The binder covered a patch of 7,8-dihydroneopterin aldolase from Actinomycetota made up of a short helix, neighboring strands and loops, where hydrophobic side chains lay among charged ones.

Target sequence: MTIELKSLVLFGHHGYLEEERRLGQRFLVDLWVDVDDDATSSDDIDETVDYRHLAGLVREVFAGPERLLLEGLAGEVVDRILERFAAVERVRVRVRKPDVVLDPPVEHAAVIVERARTA

Starting minibinder, 75 residues: RREELFRRAFEDFWLAPDAERERKAEAFLRGYERSSDGSVPFTFQGVPLSFSARDAAVFSLIVRKNLRRIRRAAQ

Predicted structure:
């Protein structure tokens, strides 16, 4: 089973540029979490991964120490999810900067990090 | 104090509903276009604040992109 959260809106002062860290910007986080098939047969919240807890964890990461690079934020998200939720087998996260201004223009800049639980 | 309040004002702008953000973005651009020194004054929670000329220049580019996105989504 895959749990999806799409376009979680977060605000933070993460970024390589000094003005990004000074002003801040919003981020959009997309998350795909693969959960053990046994968890899909249970109607027990304690045996399944709660998407509200996933969203809270992402919020904690973005409220934490300021990061220079998006891959740092994305890496921390995937690592913390794997650490906190034993039923999770694989995590994919995309962190987008929708308001970044580049030349030539872009709709957004993003990083995608995917990690599986090691055996 | 003022720097912290400025940071909160900027966050509030980005997390605001689209209509409110559009209204504030348009007001910012009008102020930026009229500015003689590049700074843009505004009020947040009754406190007068301003974008420095440097920050206003950066924000003007971001605001124009954001307004275009909001207007496209409304179509």
């Amino acid at each position: 089973m895959t749990i999806e959260l799409k376009s979680l809106v977060l605000f933070g002062h993460h970024g390589y540029l000094e003005e990004e860290r000074r002003l801040g910007q919003r981020f959009l986080v997309d998350l795909w979490v693969d959960v053990d098939d046994d968890a899909t047969s249970s109607d027990d919240i304690d045996e399944t991964v709660d998407y509200r807890h996933l969203a809270g964890l992402v919020r904690e990461v973005f409220a934490g120490p300021e990061r220079l690079l998006l891959e740092g934020l994305a890496g921390e998200v995937v690592d913390r999810i794997l650490e906190r939720f034993a039923a999770v087998e694989r995590v994919r996260v995309r962190v987008r900067k929708p308001d970044v201004v580049l030349d030539p223009p872009v709709e957004h800049a993003a990083v995608i990090v995917e990690r599986a639980r090691t055996a | 104090r003022r720097e912290e309040l400025f940071r909160r004002a900027f966050e509030d702008f980005w997390l605001a509903p689209d209509a409110e953000r559009e209204r504030k973005a348009e007001a910012f651009l009008r102020g930026y276009e009229r500015s003689s020194d590049g700074s843009v004054p505004f009020t947040f929670q009754g406190v007068p604040l301003s974008f420095s000329a440097r920050d206003a220049a950066v924000f003007s580019l971001i605001v124009r992109k954001n307004l275009r996105r909001i207007r496209r989504a409304a179509q």

All structures and binding effects here were computed, so they are plausible estimates rather than measurements. Each variant was made from the best design so far, called the reference, and compared with it. Residues belong to the binder unless marked as the target's.

## Variant 1

Arg72 to Lys was predicted to be tolerated, with no gain, and was not kept. In helix 3, the arginine only grazed target Glu107 and the lysine found no lasting partner, so little seemed to be at stake.

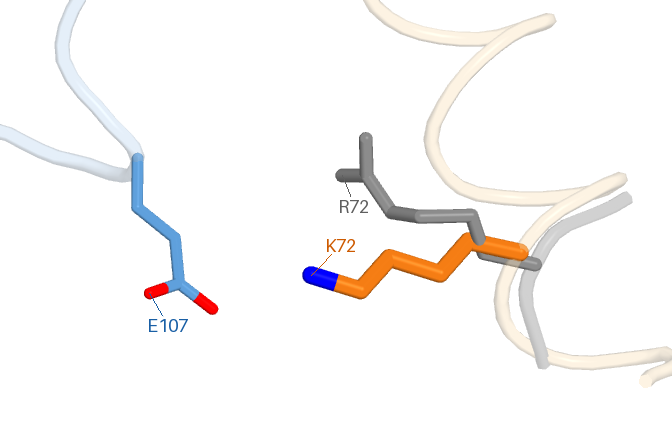
Arg72 to Lys beside target Glu107, with the old side chain gray, the new one orange and the target blue. These views use one predicted model apiece and draw its polar contacts as dashes; the text goes by what most predictions agree on, which may be fewer bonds.

## Variant 2

Trp14 to Tyr with Asp55 to Gln sent computed binding down. Trp14 in helix 1 had rested against target Phe11, Arg26 and Asp99, while Asp55 in helix 3 formed a salt bridge with target Arg22 and touched target Leu23. The variant could not be placed reliably, and either edit might have been responsible.

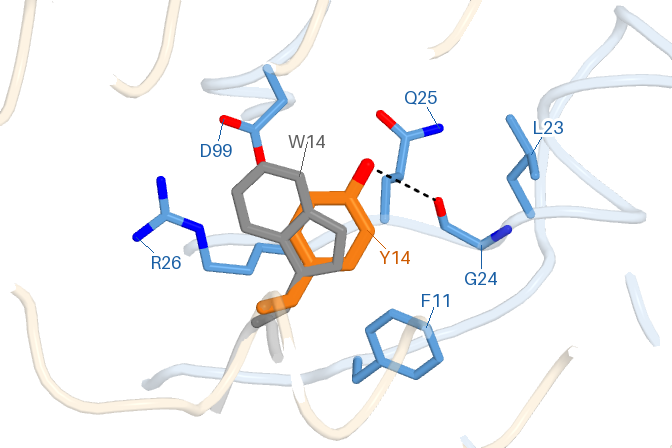
Trp14 to Tyr near target Phe11, Arg26 and Asp99.

## Variant 3

Thr43 to Val with Asn66 to Gln left predicted binding about the same, and the reference stood. Position 43, in strand 1, made no stable contact either way. In helix 3, Asn66 had hydrogen-bonded to target Asp99, whereas the longer glutamine only brushed target Arg26 and Asp99, suggesting that this bond was dispensable here.

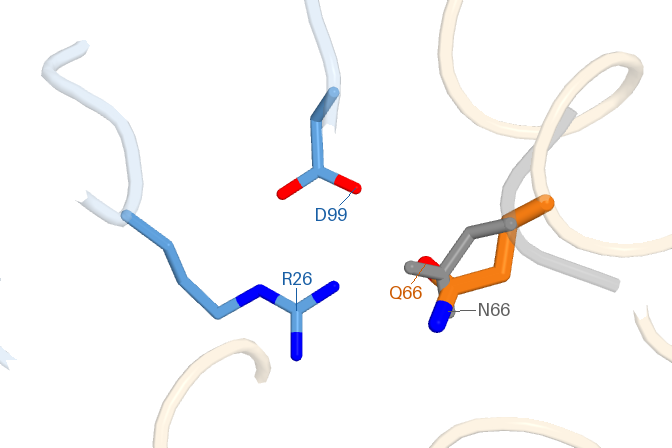
Asn66 to Gln beside target Arg26 and Asp99.

## Variant 4

Arg21 to Asp with Asp55 to Tyr was disfavored by the calculation. Reversing the charge at position 21 in helix 2 might have eased repulsion from target Arg26, but tyrosine could not keep the salt bridge to target Arg22. No dependable complex emerged to show either effect.

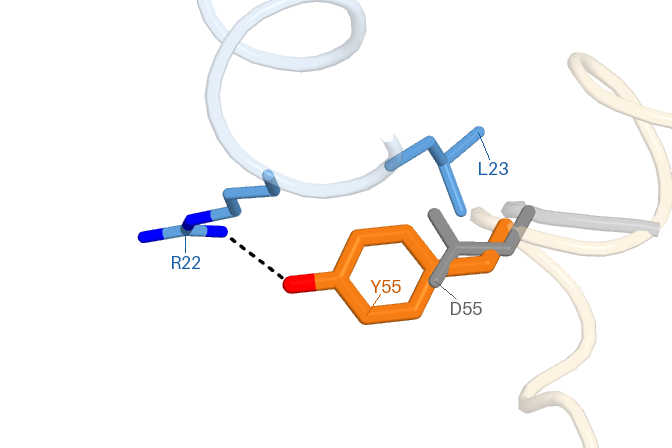
Asp55 to Tyr beside target Arg22 and Leu23.

## Variant 5

Arg72 to Met made no appreciable difference to computed binding and was set aside. The faint contact with target Glu107 disappeared again, this time along with the positive charge, so neither appeared important.

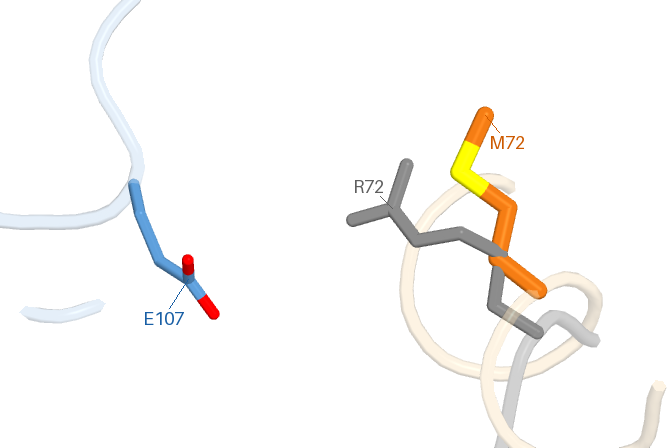
Arg72 to Met near target Glu107.

## Variant 6

With Trp14 to Phe, computed binding went up, and this variant became the reference. The smaller ring still lay against target Phe11, Arg26 and Asp99, and Asn66 gained a hydrogen bond to target Arg26. Phenylalanine may have left that arginine more room to settle near Asn66.

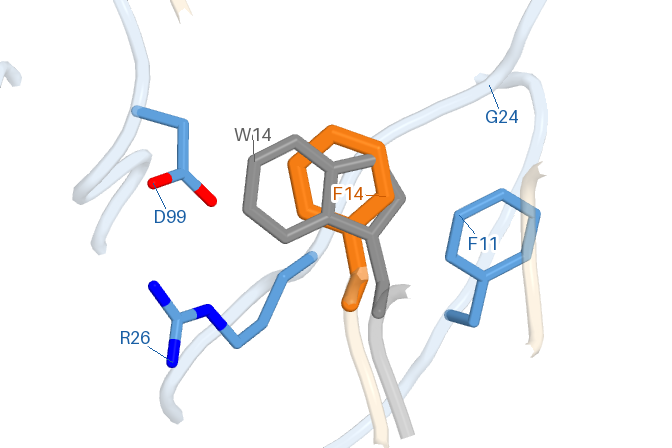
Trp14 to Phe among target Phe11, Gly24, Arg26 and Asp99.

## Variant 7

Leu15 to Met, Asp55 to His and Lys65 to Tyr together made predicted binding far weaker. Leu15 in helix 1 had only skimmed target Val9 and Phe11. The likelier losses were the Asp55 salt bridge and the hydrogen bonds from Lys65, in helix 3, to the backbone of target Pro98, Val100, Val106 and Glu107. The new arrangement was too uncertain to interpret.

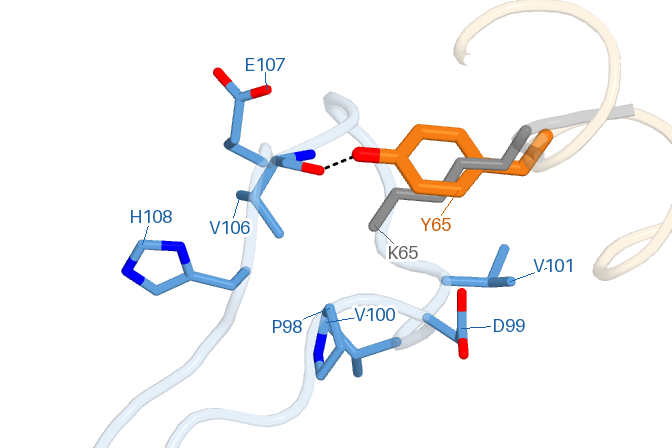
Lys65 to Tyr beside target Pro98, Val100, Val106 and Glu107.

## Variant 8

Phe14 to Trp, Val47 to Ala and Leu61 to Arg were jointly predicted to be damaging. With tryptophan back, Asn66 lost its bond to target Arg26. In helix 3, Leu61 had nestled against target Val101, whereas the charged arginine made only glancing contact with target Glu19 and Val101. Either change could have outweighed small packing gains elsewhere. Position 47, in strand 2, stayed off the interface.

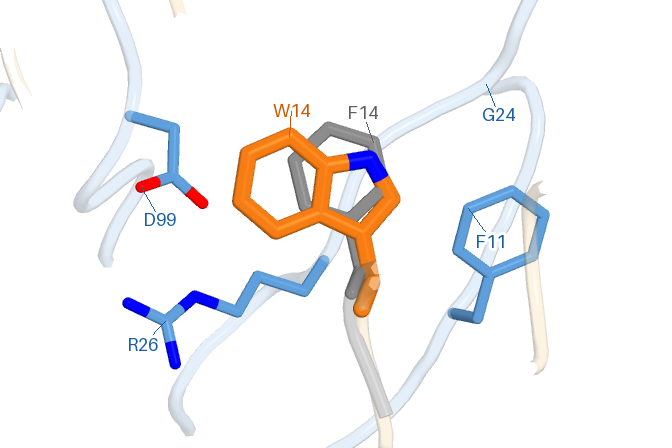
Phe14 to Trp near target Phe11, Arg26 and Asp99.

## Variant 9

Phe14 to Tyr alone lowered computed binding. The ring kept its neighbors and also reached target Gln25, but the bond from Asn66 to target Arg26 vanished. As with tryptophan, a larger ring bearing a polar group seemed to fit less well.

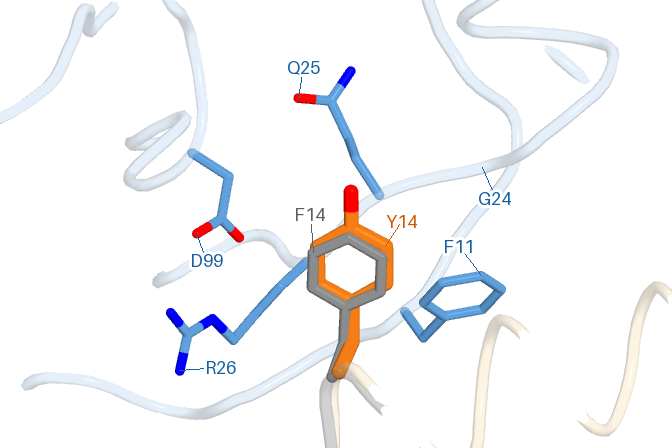
Phe14 to Tyr among target Phe11, Gln25, Arg26 and Asp99.

## Variant 10

Leu15 to Ala with Ile62 to Val was favored by the calculation, and both edits were carried forward. Alanine gave up marginal contact with target Val9 and Phe11, while valine in helix 3 grazed target Asp99 and Val101 just as isoleucine had. These contacts did not explain the gain.

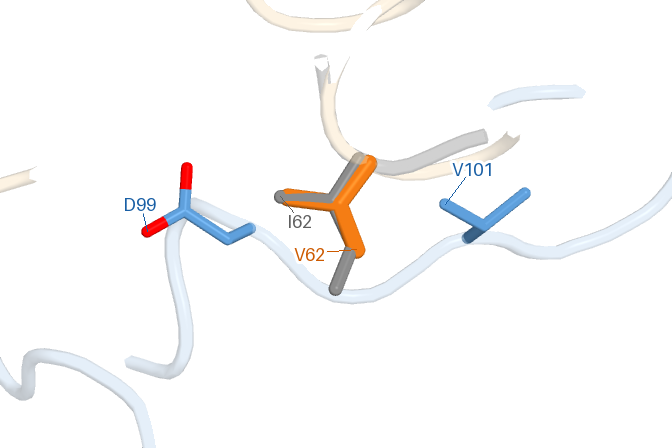
Ile62 to Val beside target Asp99 and Val101.

## Variant 11

Arg21 to Trp, Asn66 to His and Arg69 to Asn drove computed binding sharply down. Arg21 and Arg69 had both sat near the like-charged target Arg26. However, Asn66 had hydrogen-bonded to target Arg26 and Asp99, and Arg69 in helix 3 had formed a salt bridge with target Asp99 and a bond to the backbone of target Pro98. Disturbing this network plausibly hurt, though the variant gave no trustworthy binding geometry.

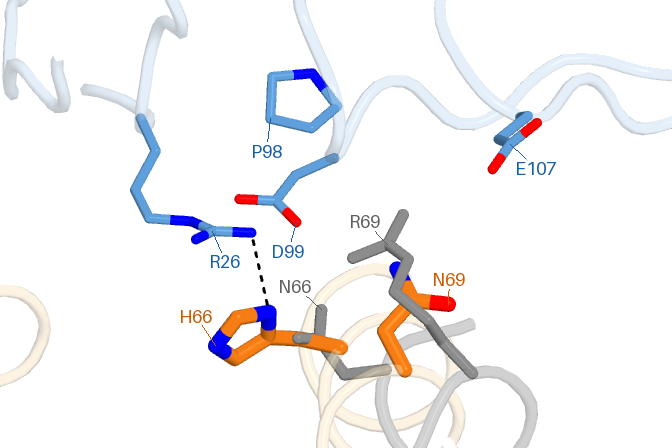
Arg69 to Asn and Asn66 to His near target Arg26, Pro98 and Asp99.

## Variant 12

Asp55 to Leu with Leu61 to Phe was predicted to be severely damaging, and the binder's placement became uncertain. Leucine could not pair with the charge of target Arg22, and phenylalanine added bulk where Leu61 had met target Val101. Every replacement of Asp55 had fared poorly, although always alongside other edits.

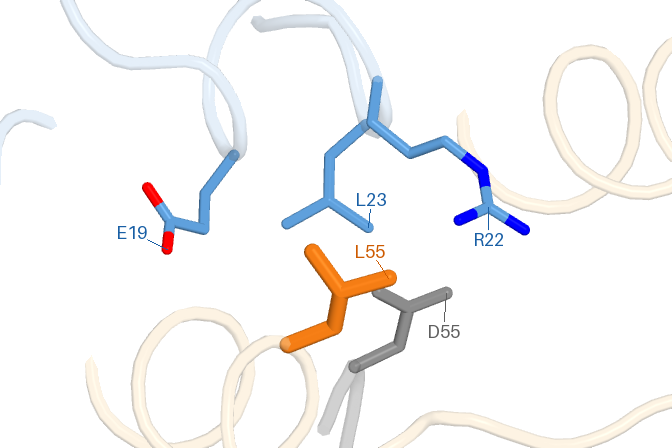
Asp55 to Leu near target Glu19, Arg22 and Leu23.

## Variant 13

Lys65 to Tyr on its own made predicted binding much weaker. The lysine had bonded to the backbone of target Pro98, Val100, Val106 and Glu107 and leaned on target Asp99, and without it no reliable complex was modelled. An ammonium group can serve several backbone carbonyls at once, which a tyrosine presumably could not imitate.

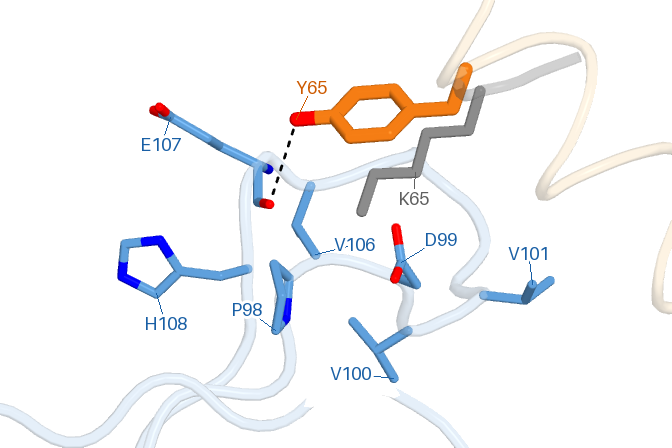
Lys65 to Tyr among target Pro98, Asp99, Val100, Val106 and Glu107.

## Variant 14

Leu61 to Ile with Arg69 to Asn was strongly disfavored by the calculation. Isoleucine reshaped the side chain facing target Val101, and asparagine was probably too short to reach target Pro98 and Asp99 as arginine had. The binder's position was left unresolved, so neither explanation could be checked.

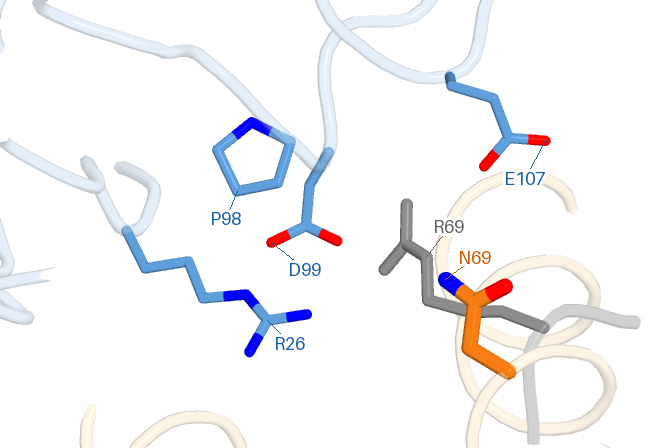
Arg69 to Asn near target Arg26, Pro98, Asp99 and Glu107.

## Variant 15

After Phe14 to His and Arg69 to Gln, computed binding went down. The more polar histidine kept target Phe11 but exchanged target Asp99 for Arg26. Glutamine bonded to the backbone of target Glu107 in place of arginine's links to target Pro98 and Asp99. Asn66 also lost its bond to target Arg26, as it had whenever Phe14 was replaced.

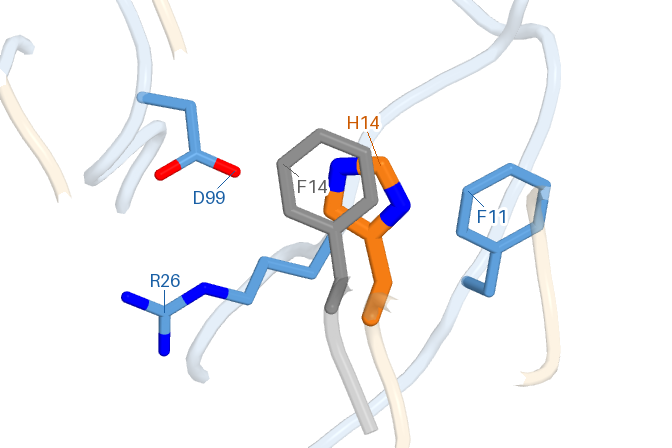
Phe14 to His beside target Phe11, Arg26 and Asp99.

## Variant 16

Phe10 to Val, Ala15 to Leu and Leu61 to Trp were together predicted to be advantageous, giving a new reference. In helix 1, Val10 kept target Phe11 but lost target Leu23, while the restored Leu15 pressed against target Phe11. Trp61 offered target Val101 a broader hydrophobic face. Phe6, Phe14 and Asp55 also gained packing with target Leu23, Gln25 and Arg22, respectively. No single edit could be credited.

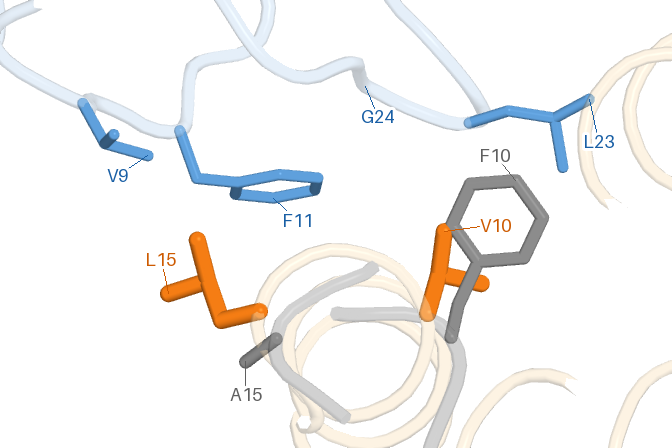
Phe10 to Val and Ala15 to Leu near target Val9, Phe11 and Leu23.

## Variant 17

Arg7 to Tyr with Arg54 to Glu weakened predicted binding. Tyr7 in helix 1 retained contact with target His13 and added target Arg22, while Glu54 in helix 3 turned a like-charge encounter with that arginine into a salt bridge. Both looked helpful, so the contacts left the result unexplained.

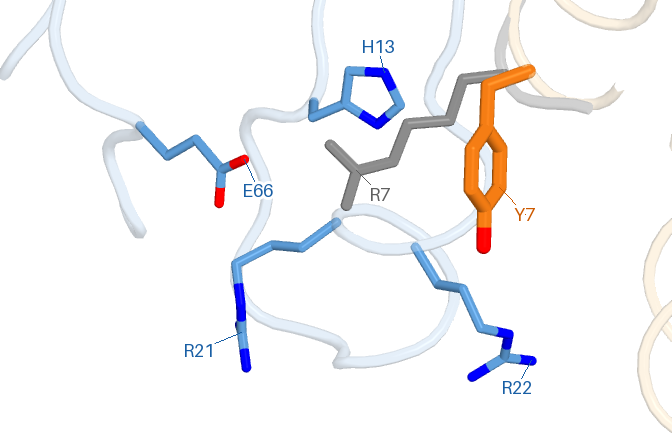
Arg7 to Tyr near target His13, Arg22 and Glu66.

## Variant 18

Val10 to Met with Arg69 to Gln made predicted binding stronger, and both were kept. The longer methionine spanned target Phe11 and Leu23. Glutamine gave up the salt bridge to target Asp99 but kept the backbone bond to target Pro98, and it hydrogen-bonded to target Arg26 where like charges had faced each other. Phe14 and Phe59 gained contact with target Gly24 and Leu23, respectively. Fuller packing, reduced repulsion or both may have helped.

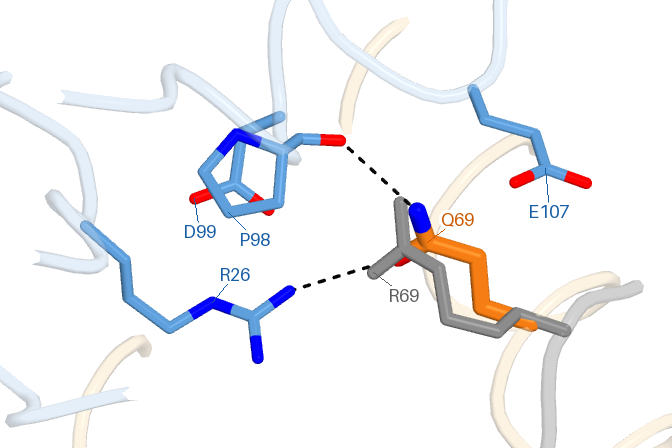
Arg69 to Gln beside target Arg26, Pro98 and Asp99.

## What this target wants

Variant 18 was the best overall, with predicted binding far stronger than the start's. It differed by Met10, Phe14, Trp61, Val62 and Gln69.

Final sequence: RREELFRRAMEDFFLAPDAERERKAEAFLRGYERSSDGSVPFTFQGVPLSFSARDAAVFSWVVRKNLRQIRRAAQ

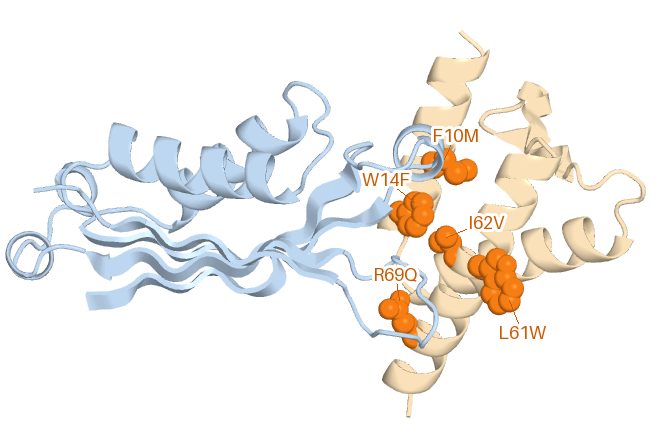
The final complex, with the target pale blue, the binder pale orange and side chains that differ from the start as orange spheres.

The predictions favored hydrophobic cover over target Phe11 and Leu23, supplied by Phe6, Met10, Phe14, Leu15 and their neighbors. At position 14, phenylalanine outranked both tryptophan and tyrosine. Trp61 against target Val101 belonged to a favored combination.

Among polar residues, the calculations most clearly favored Lys65 against the target's loop backbone. Combined edits also supported an acidic Asp55 facing target Arg22, and a long polar side chain at 69 that reached target Pro98.

The predictions argued against tyrosine at 65 and, less directly, against replacing Asp55, shortening 69 to asparagine or combining Tyr7 with Glu54. Edits at the peripheral position 72 offered no computed gain.